# Minibinder edits against the N-terminal domain of a type I restriction enzyme R protein (Crocinitomicaceae)

Target, the type I restriction enzyme R protein N-terminal domain-containing protein from Crocinitomicaceae: MFPLLNLPKAELKIKDQKIWDILRKKYVLLTPEEWVRQHYIHYMTTYLGYSKNLMKSEYQVKYNQMAKRCDIVLFNTLLKPTVIVECKAPHIKITADTFYQIAKYHATLNADLLILTNGIQHVHALINSKENKIDFIQEPLTMAQLNDFTT

Starting minibinder: MSFFFSSGEIPKTPAEKKEFALEKGLEVLKERGKESKLEKLKKEINSNDDIFKSSNFIFIFFFLLYFILIN

This is the structural model for those sequences.
Amino acid sequence: MFPLLNLPKAELKIKDQKIWDILRKKYVLLTPEEWVRQHYIHYMTTYLGYSKNLMKSEYQVKYNQMAKRCDIVLFNTLLKPTVIVECKAPHIKITADTFYQIAKYHATLNADLLILTNGIQHVHALINSKENKIDFIQEPLTMAQLNDFTT
Amino acid sequence: MSFFFSSGEIPKTPAEKKEFALEKGLEVLKERGKESKLEKLKKEINSNDDIFKSSNFIFIFFFLLYFILIN
């Protein structure tokens, strides 16, 4: 249920079948998807320079008048969404169909970097609306690189 | 891998979006020497009718095209 991921090793807090969520500051049920999500949050904060104070998990987004929850949203210092991450359990294949949910969040949030991950495969799409360009990059941007991209 | 699109080529109707997907998709496949994937592209376009009704069609289409190219 908790396979080796293609993400940096993380020192995660696990207690009684729950895992510590550093963004919501509480223990939540440890599932394969939550294993991926907490690893990705650790990757972003520890290795990529993102501030946890600018990140939210299970962020409510309205789409077609229904409330939906986006797995991870990063905001810039102007409090605008800039990164969206959708996490899937490791056994869920990343295909075009699995991307449809993150596209709905993007339609509402208009983020610059979209990440879809199952902890094994990662897809990173960088949206440049000024140049009418979509760039599928091999690694996510660091916070510094993202700031340079958005200025 | 980067995809570019012209602001003047932004399709509006589902029919225009489907035509754009076929034409742009073929163009990209030819540029990358991947014409052999044309039938897969046609299959995916025809099985994903809902993307042509979406306001984020361009993004979804280029994701689809990306997955076709890397597989």

Every structure and every outcome below was computed; no binding was measured.

## Helix 4 across the target's helix and strands

The first step made three edits together: S6H, D50E and F63W. The modelled interface came out about level, so the parent stayed as it was. F63, on helix 4 of the binder, rested against the target's F99, V123, A125 and F136. W63 kept all four and added the target's L116. H6 still only grazed the target's N132, and position 50 had no lasting contact before or after. A large aromatic replaced another in a greasy pocket, which probably explains the small effect.

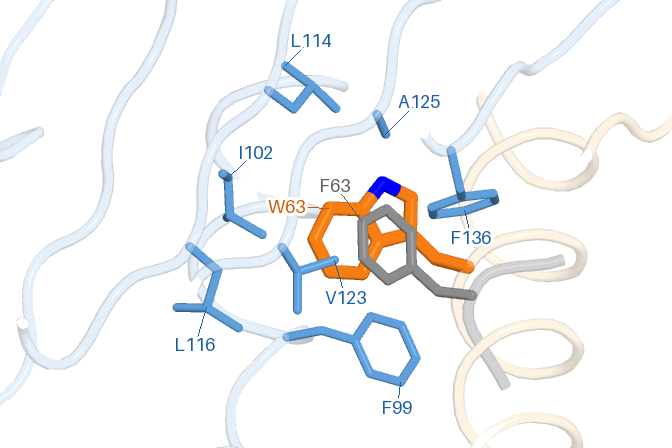
Close-up of F63W, with the old side chain in gray, the new one in orange and the target's residues, including F99, L116, V123 and F136, in blue. Only one of the repeated predictions is pictured each time, with dashes for its possible hydrogen bonds; the description keeps to bonds found in a majority of the models.

The next step combined F5E, F62R and F63L. Predicted affinity decreased sharply, and the parent was kept. In the parent, loop residue F5 shared a backbone-to-backbone hydrogen bond with the target's N132 and lay against the target's N132 and I134. F62 also touched the target's I134, and F63 filled the pocket described above. The variant's placement was too uncertain to read new contacts. Two charges arriving near the greasy I134 is a likely cause, but the edits were not separated.

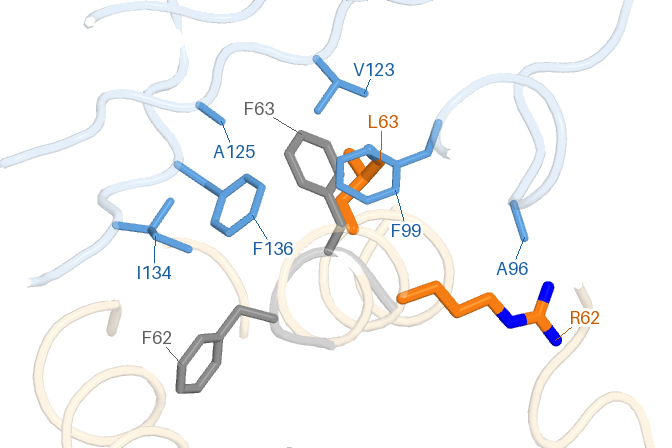
Close-up of F63L and F62R, with the target's F99, V123, I134 and F136 among the residues drawn.

Another step brought in S2V, N56W and F63M. This set was expected to reduce affinity, and the parent stood. S2, on the binder's first strand, had a hydrogen bond to the target's D135. N56, in the loop before helix 4, bonded through its side chain to the backbone of the target's A103. Neither valine nor tryptophan could replace those bonds in kind: valine's side chain cannot hydrogen bond, and tryptophan's is far bulkier than asparagine's. That may have contributed, though the model gave no dependable pose to confirm it.

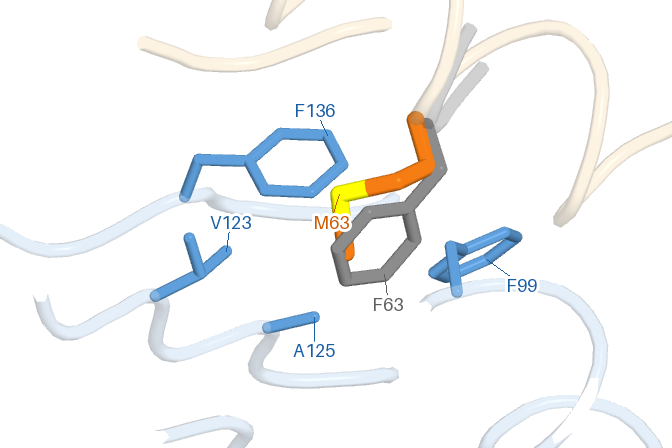
Close-up of F63M beside the target's F99, V123, A125 and F136.

S7D, I60R and Y66L were then tried as a group. The modelled interface deteriorated badly, leaving the parent in place. I60, on helix 4, had nestled against the target's Y100 and A103, and Y66, further along the same helix, against the target's V123 and F136. S7 had only brushed the target's N132. Arginine put a charge where an aliphatic side chain had been, a plausible cost, but the shares of the three edits are unknown and the new pose was unreliable.

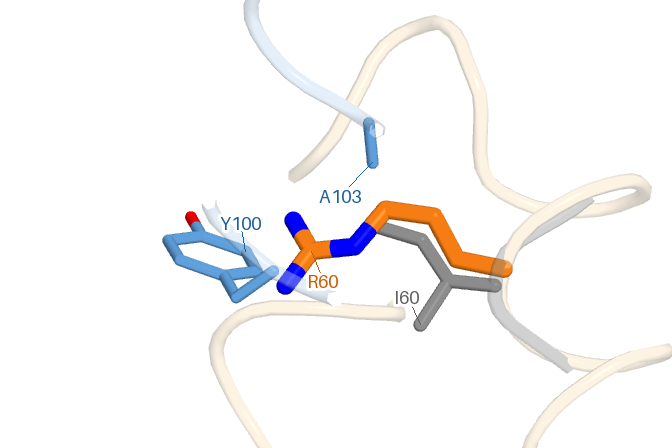
Close-up of I60R laid onto the earlier design's pose, with the target's Y100 and A103.

A21L, F63L and Y66L made up the following step. Again predicted affinity fell by a large margin, and nothing was carried forward. A21 is on helix 1 and had no lasting target contact. F63 and Y66 both leaned on the target's V123 and F136, so this step replaced two neighboring aromatics with leucine. Losing both rings may have weakened that patch, but no trustworthy pose was available to show it.

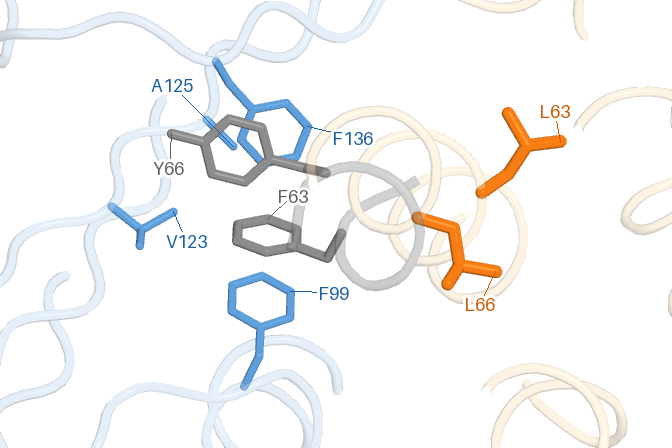
Close-up of F63L and Y66L laid onto the earlier design's pose, with the target's F99, V123, A125 and F136.

F63M was next tested alone. The modelled interface was essentially unchanged, and the parent remained. M63 kept the target's F99 and F136, gave up V123 and A125, and picked up I102. Methionine is long, flexible and greasy, which probably let it stand in for phenylalanine. The result also suggests that F63M was not, by itself, what sank the earlier group with S2V and N56W.

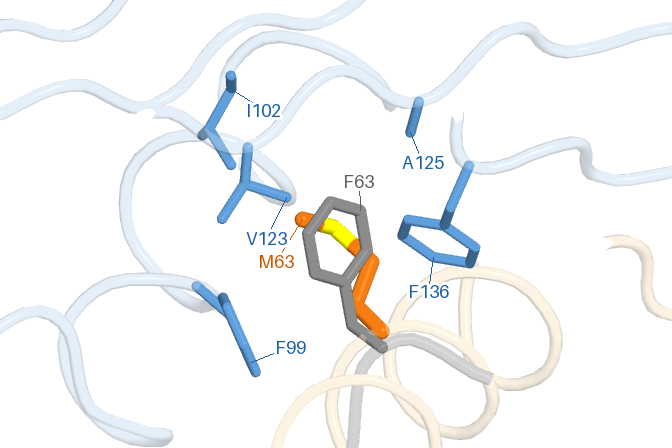
Close-up of F63M, with the target's F99, I102, V123, A125 and F136.

Y66K was also a single edit. It was expected to reduce affinity strongly, so the parent kept its tyrosine. Y66 had been lying against the target's V123 and F136. The variant had no pose worth interpreting, but a positive charge is a poor match for a valine and a phenylalanine, and that is the likely reason.

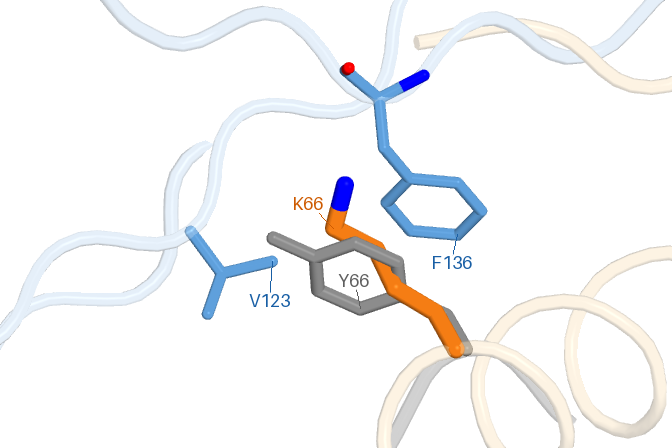
Close-up of Y66K laid onto the earlier design's pose, with the target's V123 and F136.

## Strand 1 and the start of helix 4

F3D changed one residue on the binder's first strand. Predicted affinity dropped heavily, and the edit was not kept. F3 had paired backbone to backbone with the target's I134 while its ring sat on the target's F136. Aspartate could in principle keep the backbone pairing, but its small, negatively charged side chain is a poor partner for F136. That is an inference, since the variant's position was not predicted with confidence.

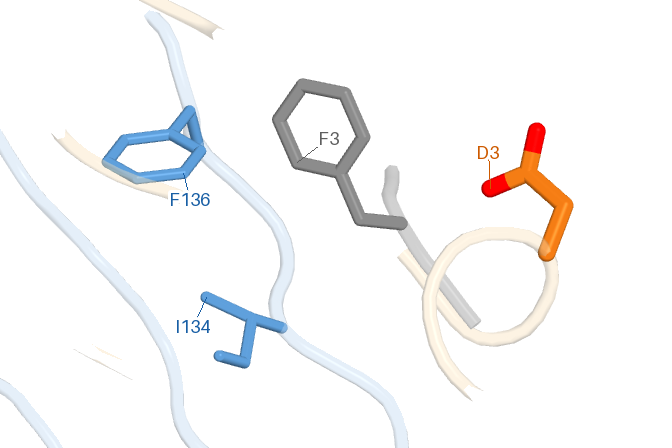
Close-up of F3D laid onto the earlier design's pose, with the target's I134 and F136.

F59I, near the start of helix 4, was the following edit. The modelled interface improved, and I59 became part of the parent. F59 had touched the target's I127; I59 instead met the target's H106 and I134. Elsewhere, S2 gained contact with the target's K133, and F63 with the target's I102. A smaller greasy side chain apparently fitted better here, with the neighbors settling around it.

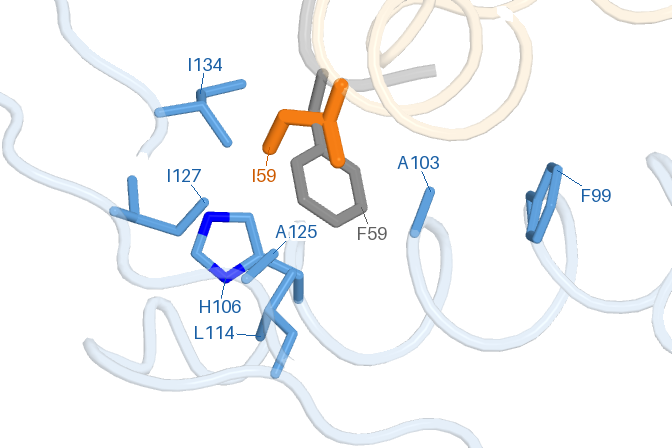
Close-up of F59I, with the target's F99, H106, I127 and I134 among the residues drawn.

F5M then tested the loop after strand 1. The prediction moved by no meaningful amount, and F5 was retained. M5 kept the backbone pairing with the target's N132, gained a further hydrogen bond from its own backbone to N132, and still touched N132 and K133. It lost the target's I134, and S2 lost K133. Methionine is also greasy, so the exchange was probably close to even.

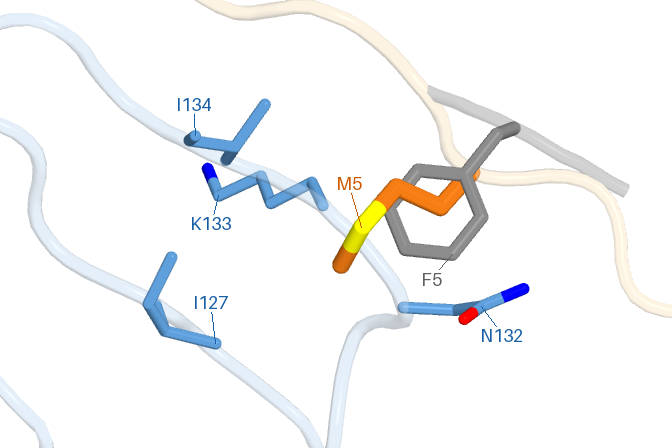
Close-up of F5M, with the target's I127, N132, K133 and I134.

## The loop before helix 4, and strand 1 again

F4Y, N56F and F67Q were introduced together. Predicted affinity increased, and all three joined the parent. Y4, on strand 1, still covered the target's K133. The largest contact change was at position 56: N56 had bonded to the backbone of the target's A103 and touched that residue, whereas F56 spread over the target's Y63, Y100, A103, K104 and A107. At the far end of helix 4, F67 had rested on the target's I94, F99 and Q121, and Q67 made only passing contact with I94 and V123. The broad greasy contact of F56 is the likeliest source of the gain, though the step did not isolate it.

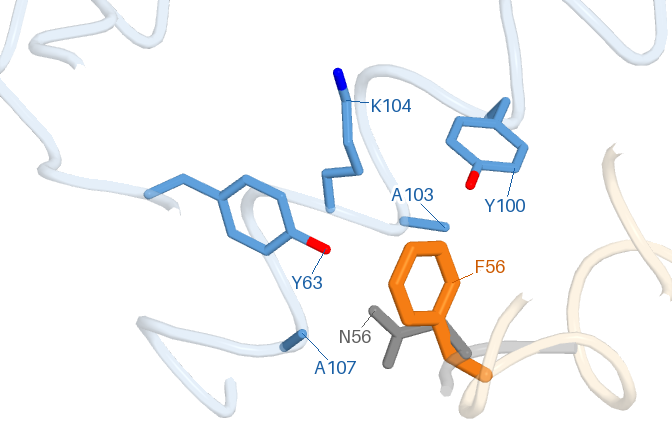
Close-up of N56F, with the target's Y63, Y100, A103, K104 and A107.

F3R, Y4D and F5H altered three consecutive residues. The modelled interface deteriorated severely, so the parent kept F3, Y4 and F5. F3 lay on the target's F136, Y4 on K133, and F5 on N132, K133 and I134. Arginine at position 3 put a charge against F136, a likely penalty. An aspartate facing the target's K133 might look attractive on charge alone, but it did not rescue this group, and no reliable pose showed whether the two met.

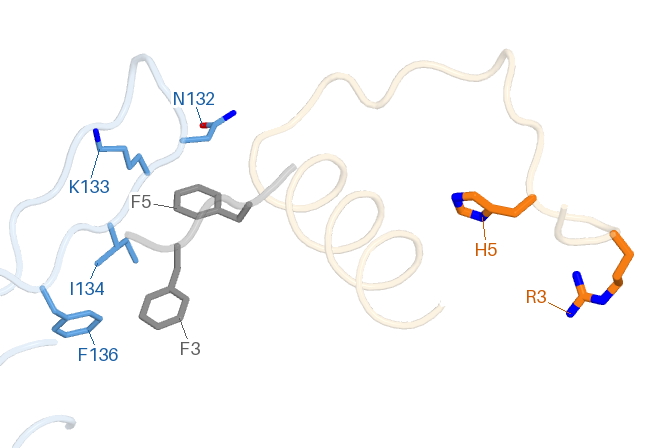
Close-up of F5H and F3R laid onto the earlier design's pose, with the target's N132, K133, I134 and F136.

F3L, Y4F and F5L revisited the same stretch with greasy side chains only. Even so, predicted affinity decreased by a wide margin, and the parent was unchanged. L3 kept its backbone pairing with the target's I134 and its contact with F136, and F4 still covered K133. L5 kept its pairing and contact with N132 but lost K133 and I134, and S2 lost K133 as well. Those losses seem too modest to explain so large a drop.

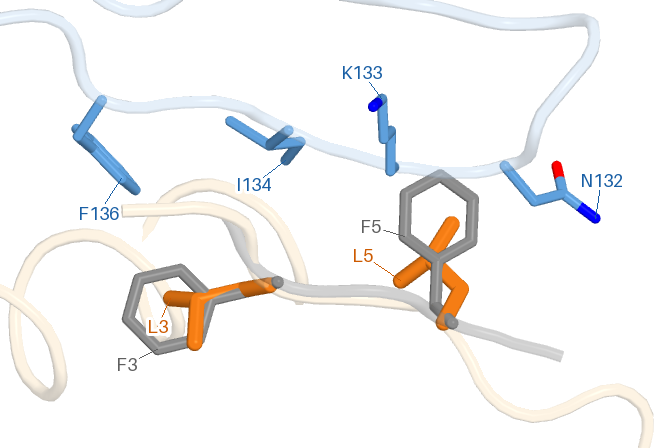
Close-up of F3L and F5L, with the target's N132, K133, I134 and F136.

## The loop at position 48 and helix 1

I10L, N48Y and L64M came as one step. It was expected to enhance affinity, and the parent took on all three. N48, in a loop, had merely skimmed the target's A96; Y48 lay firmly against the target's A96 and D97. M64 on helix 4 kept the contact with A96 that L64 had made, and position 10 touched nothing on the target either way. I60 also gained A96 and F99. The larger aromatic surface at position 48 probably helped, but the credit cannot be divided.

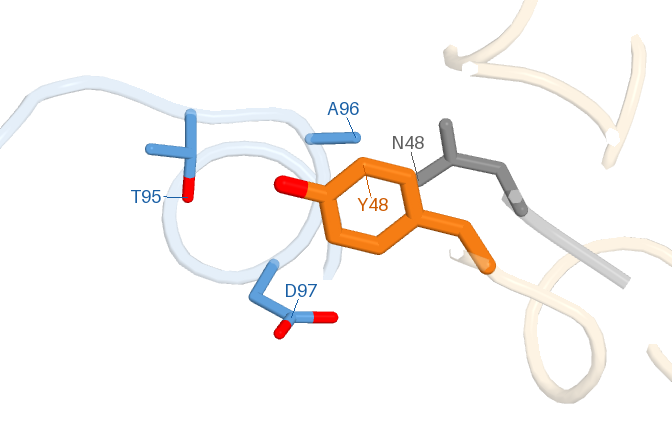
Close-up of N48Y, with the target's T95, A96 and D97.

K17R was a lone edit on helix 1, away from the target. The modelled interface worsened, and K17 stayed. Neither side chain had a lasting target contact, and the positive charge was preserved. Elsewhere, S54 gained a hydrogen bond to the target's Y100 and F62 gained F136, while F3 lost I134 and I60 lost F99. This mixed picture does not explain the result.

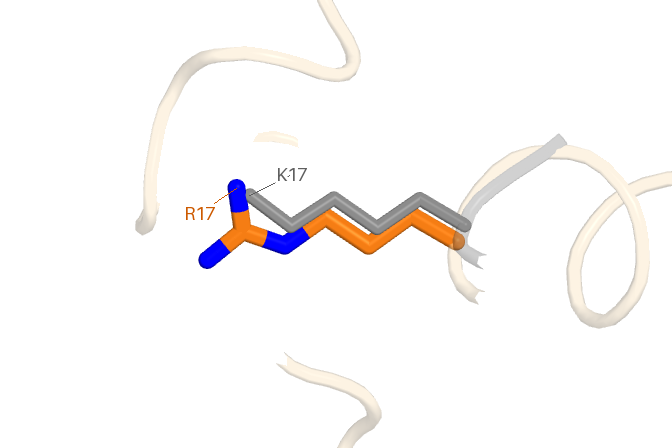
Close-up of K17R, with no target residue near enough to be drawn.

E19K, on the same helix, reversed a charge. Predicted affinity decreased greatly, and the parent kept E19. This residue had no lasting target contact, so the interface offers no direct explanation. The reversal may have disturbed the binder's own fold, but the pose was too uncertain to tell.

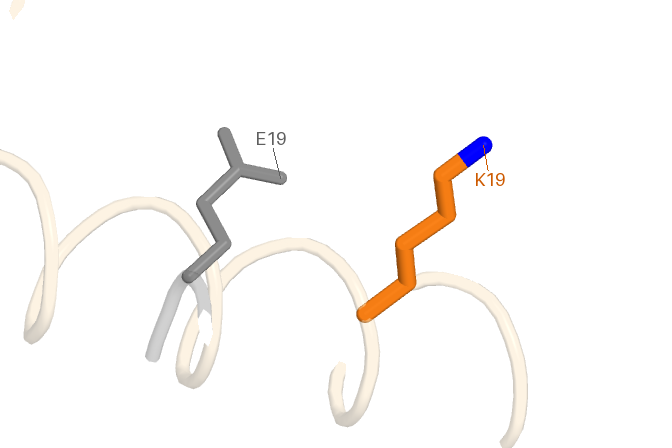
Close-up of E19K laid onto the earlier design's pose, with no target residue near enough to be drawn.

## Helix 3 beside the target's Y100

I51F enlarged a side chain on helix 3. The edit was expected to reduce affinity, and I51 was retained. I51 had touched the target's Y100; F51 reached A96 and D97 as well. Meanwhile I60 lost its contacts with the target's A96 and F99. The bulkier ring may have gained its own contacts at its neighbor's expense.

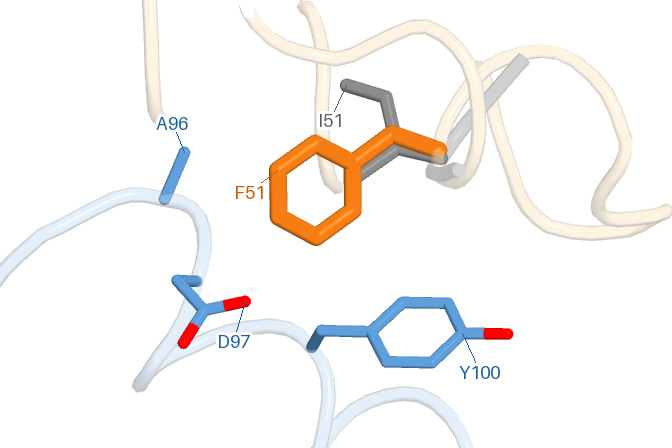
Close-up of I51F, with the target's A96, D97 and Y100.

The best design was therefore the parent left after I10L, N48Y and L64M, which also carried F59I, F4Y, N56F and F67Q. Its modelled interface was far better than the starting one.

Final design: MSFYFSSGELPKTPAEKKEFALEKGLEVLKERGKESKLEKLKKEINSYDDIFKSSFFIIIFFFMLYQILIN

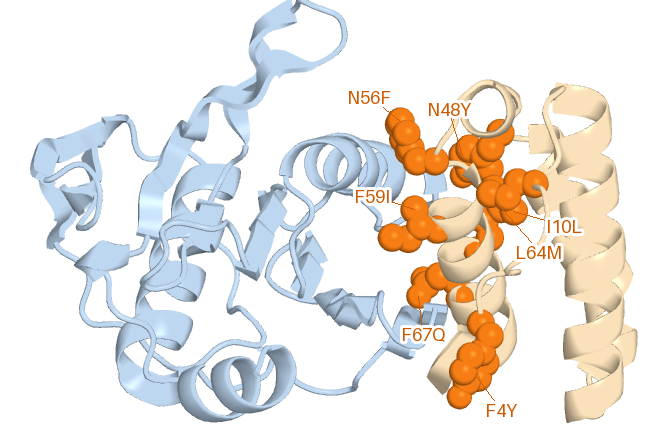
The whole final complex, with the target in pale blue, the binder in pale orange and the side chains that differ from the start as orange spheres.

## What this target wants from a binder

The predictions favor a binder whose first strand pairs with the target's 132 to 136 stretch and whose helix 4 covers the greasy surface around F99, V123 and F136.

On the strand, position 3 should stay phenylalanine: aspartate alone was heavily penalized, and arginine and leucine appeared only in groups that did far worse. Position 5 accepted methionine, while glutamate, histidine and leucine there all came in losing groups. Tyrosine at position 4 arrived with a gain, but was never tested alone.

On helix 4, position 66 should avoid lysine, and leucine there is doubtful. Position 63 tolerated methionine, and tryptophan within a group, so it seems to need a large greasy side chain; leucine appeared only in losing sets. Isoleucine beat phenylalanine at position 59, and an aliphatic side chain at position 60 looks safer than arginine.

Aromatics at positions 48 and 56 are promising against the target's A96 to A107 helix, though both came in groups, and tryptophan at 56 came in a losing one. More bulk is not always better: phenylalanine at position 51 gained contacts and still scored worse. Finally, K17 and E19 are best left alone, even though neither touches the target.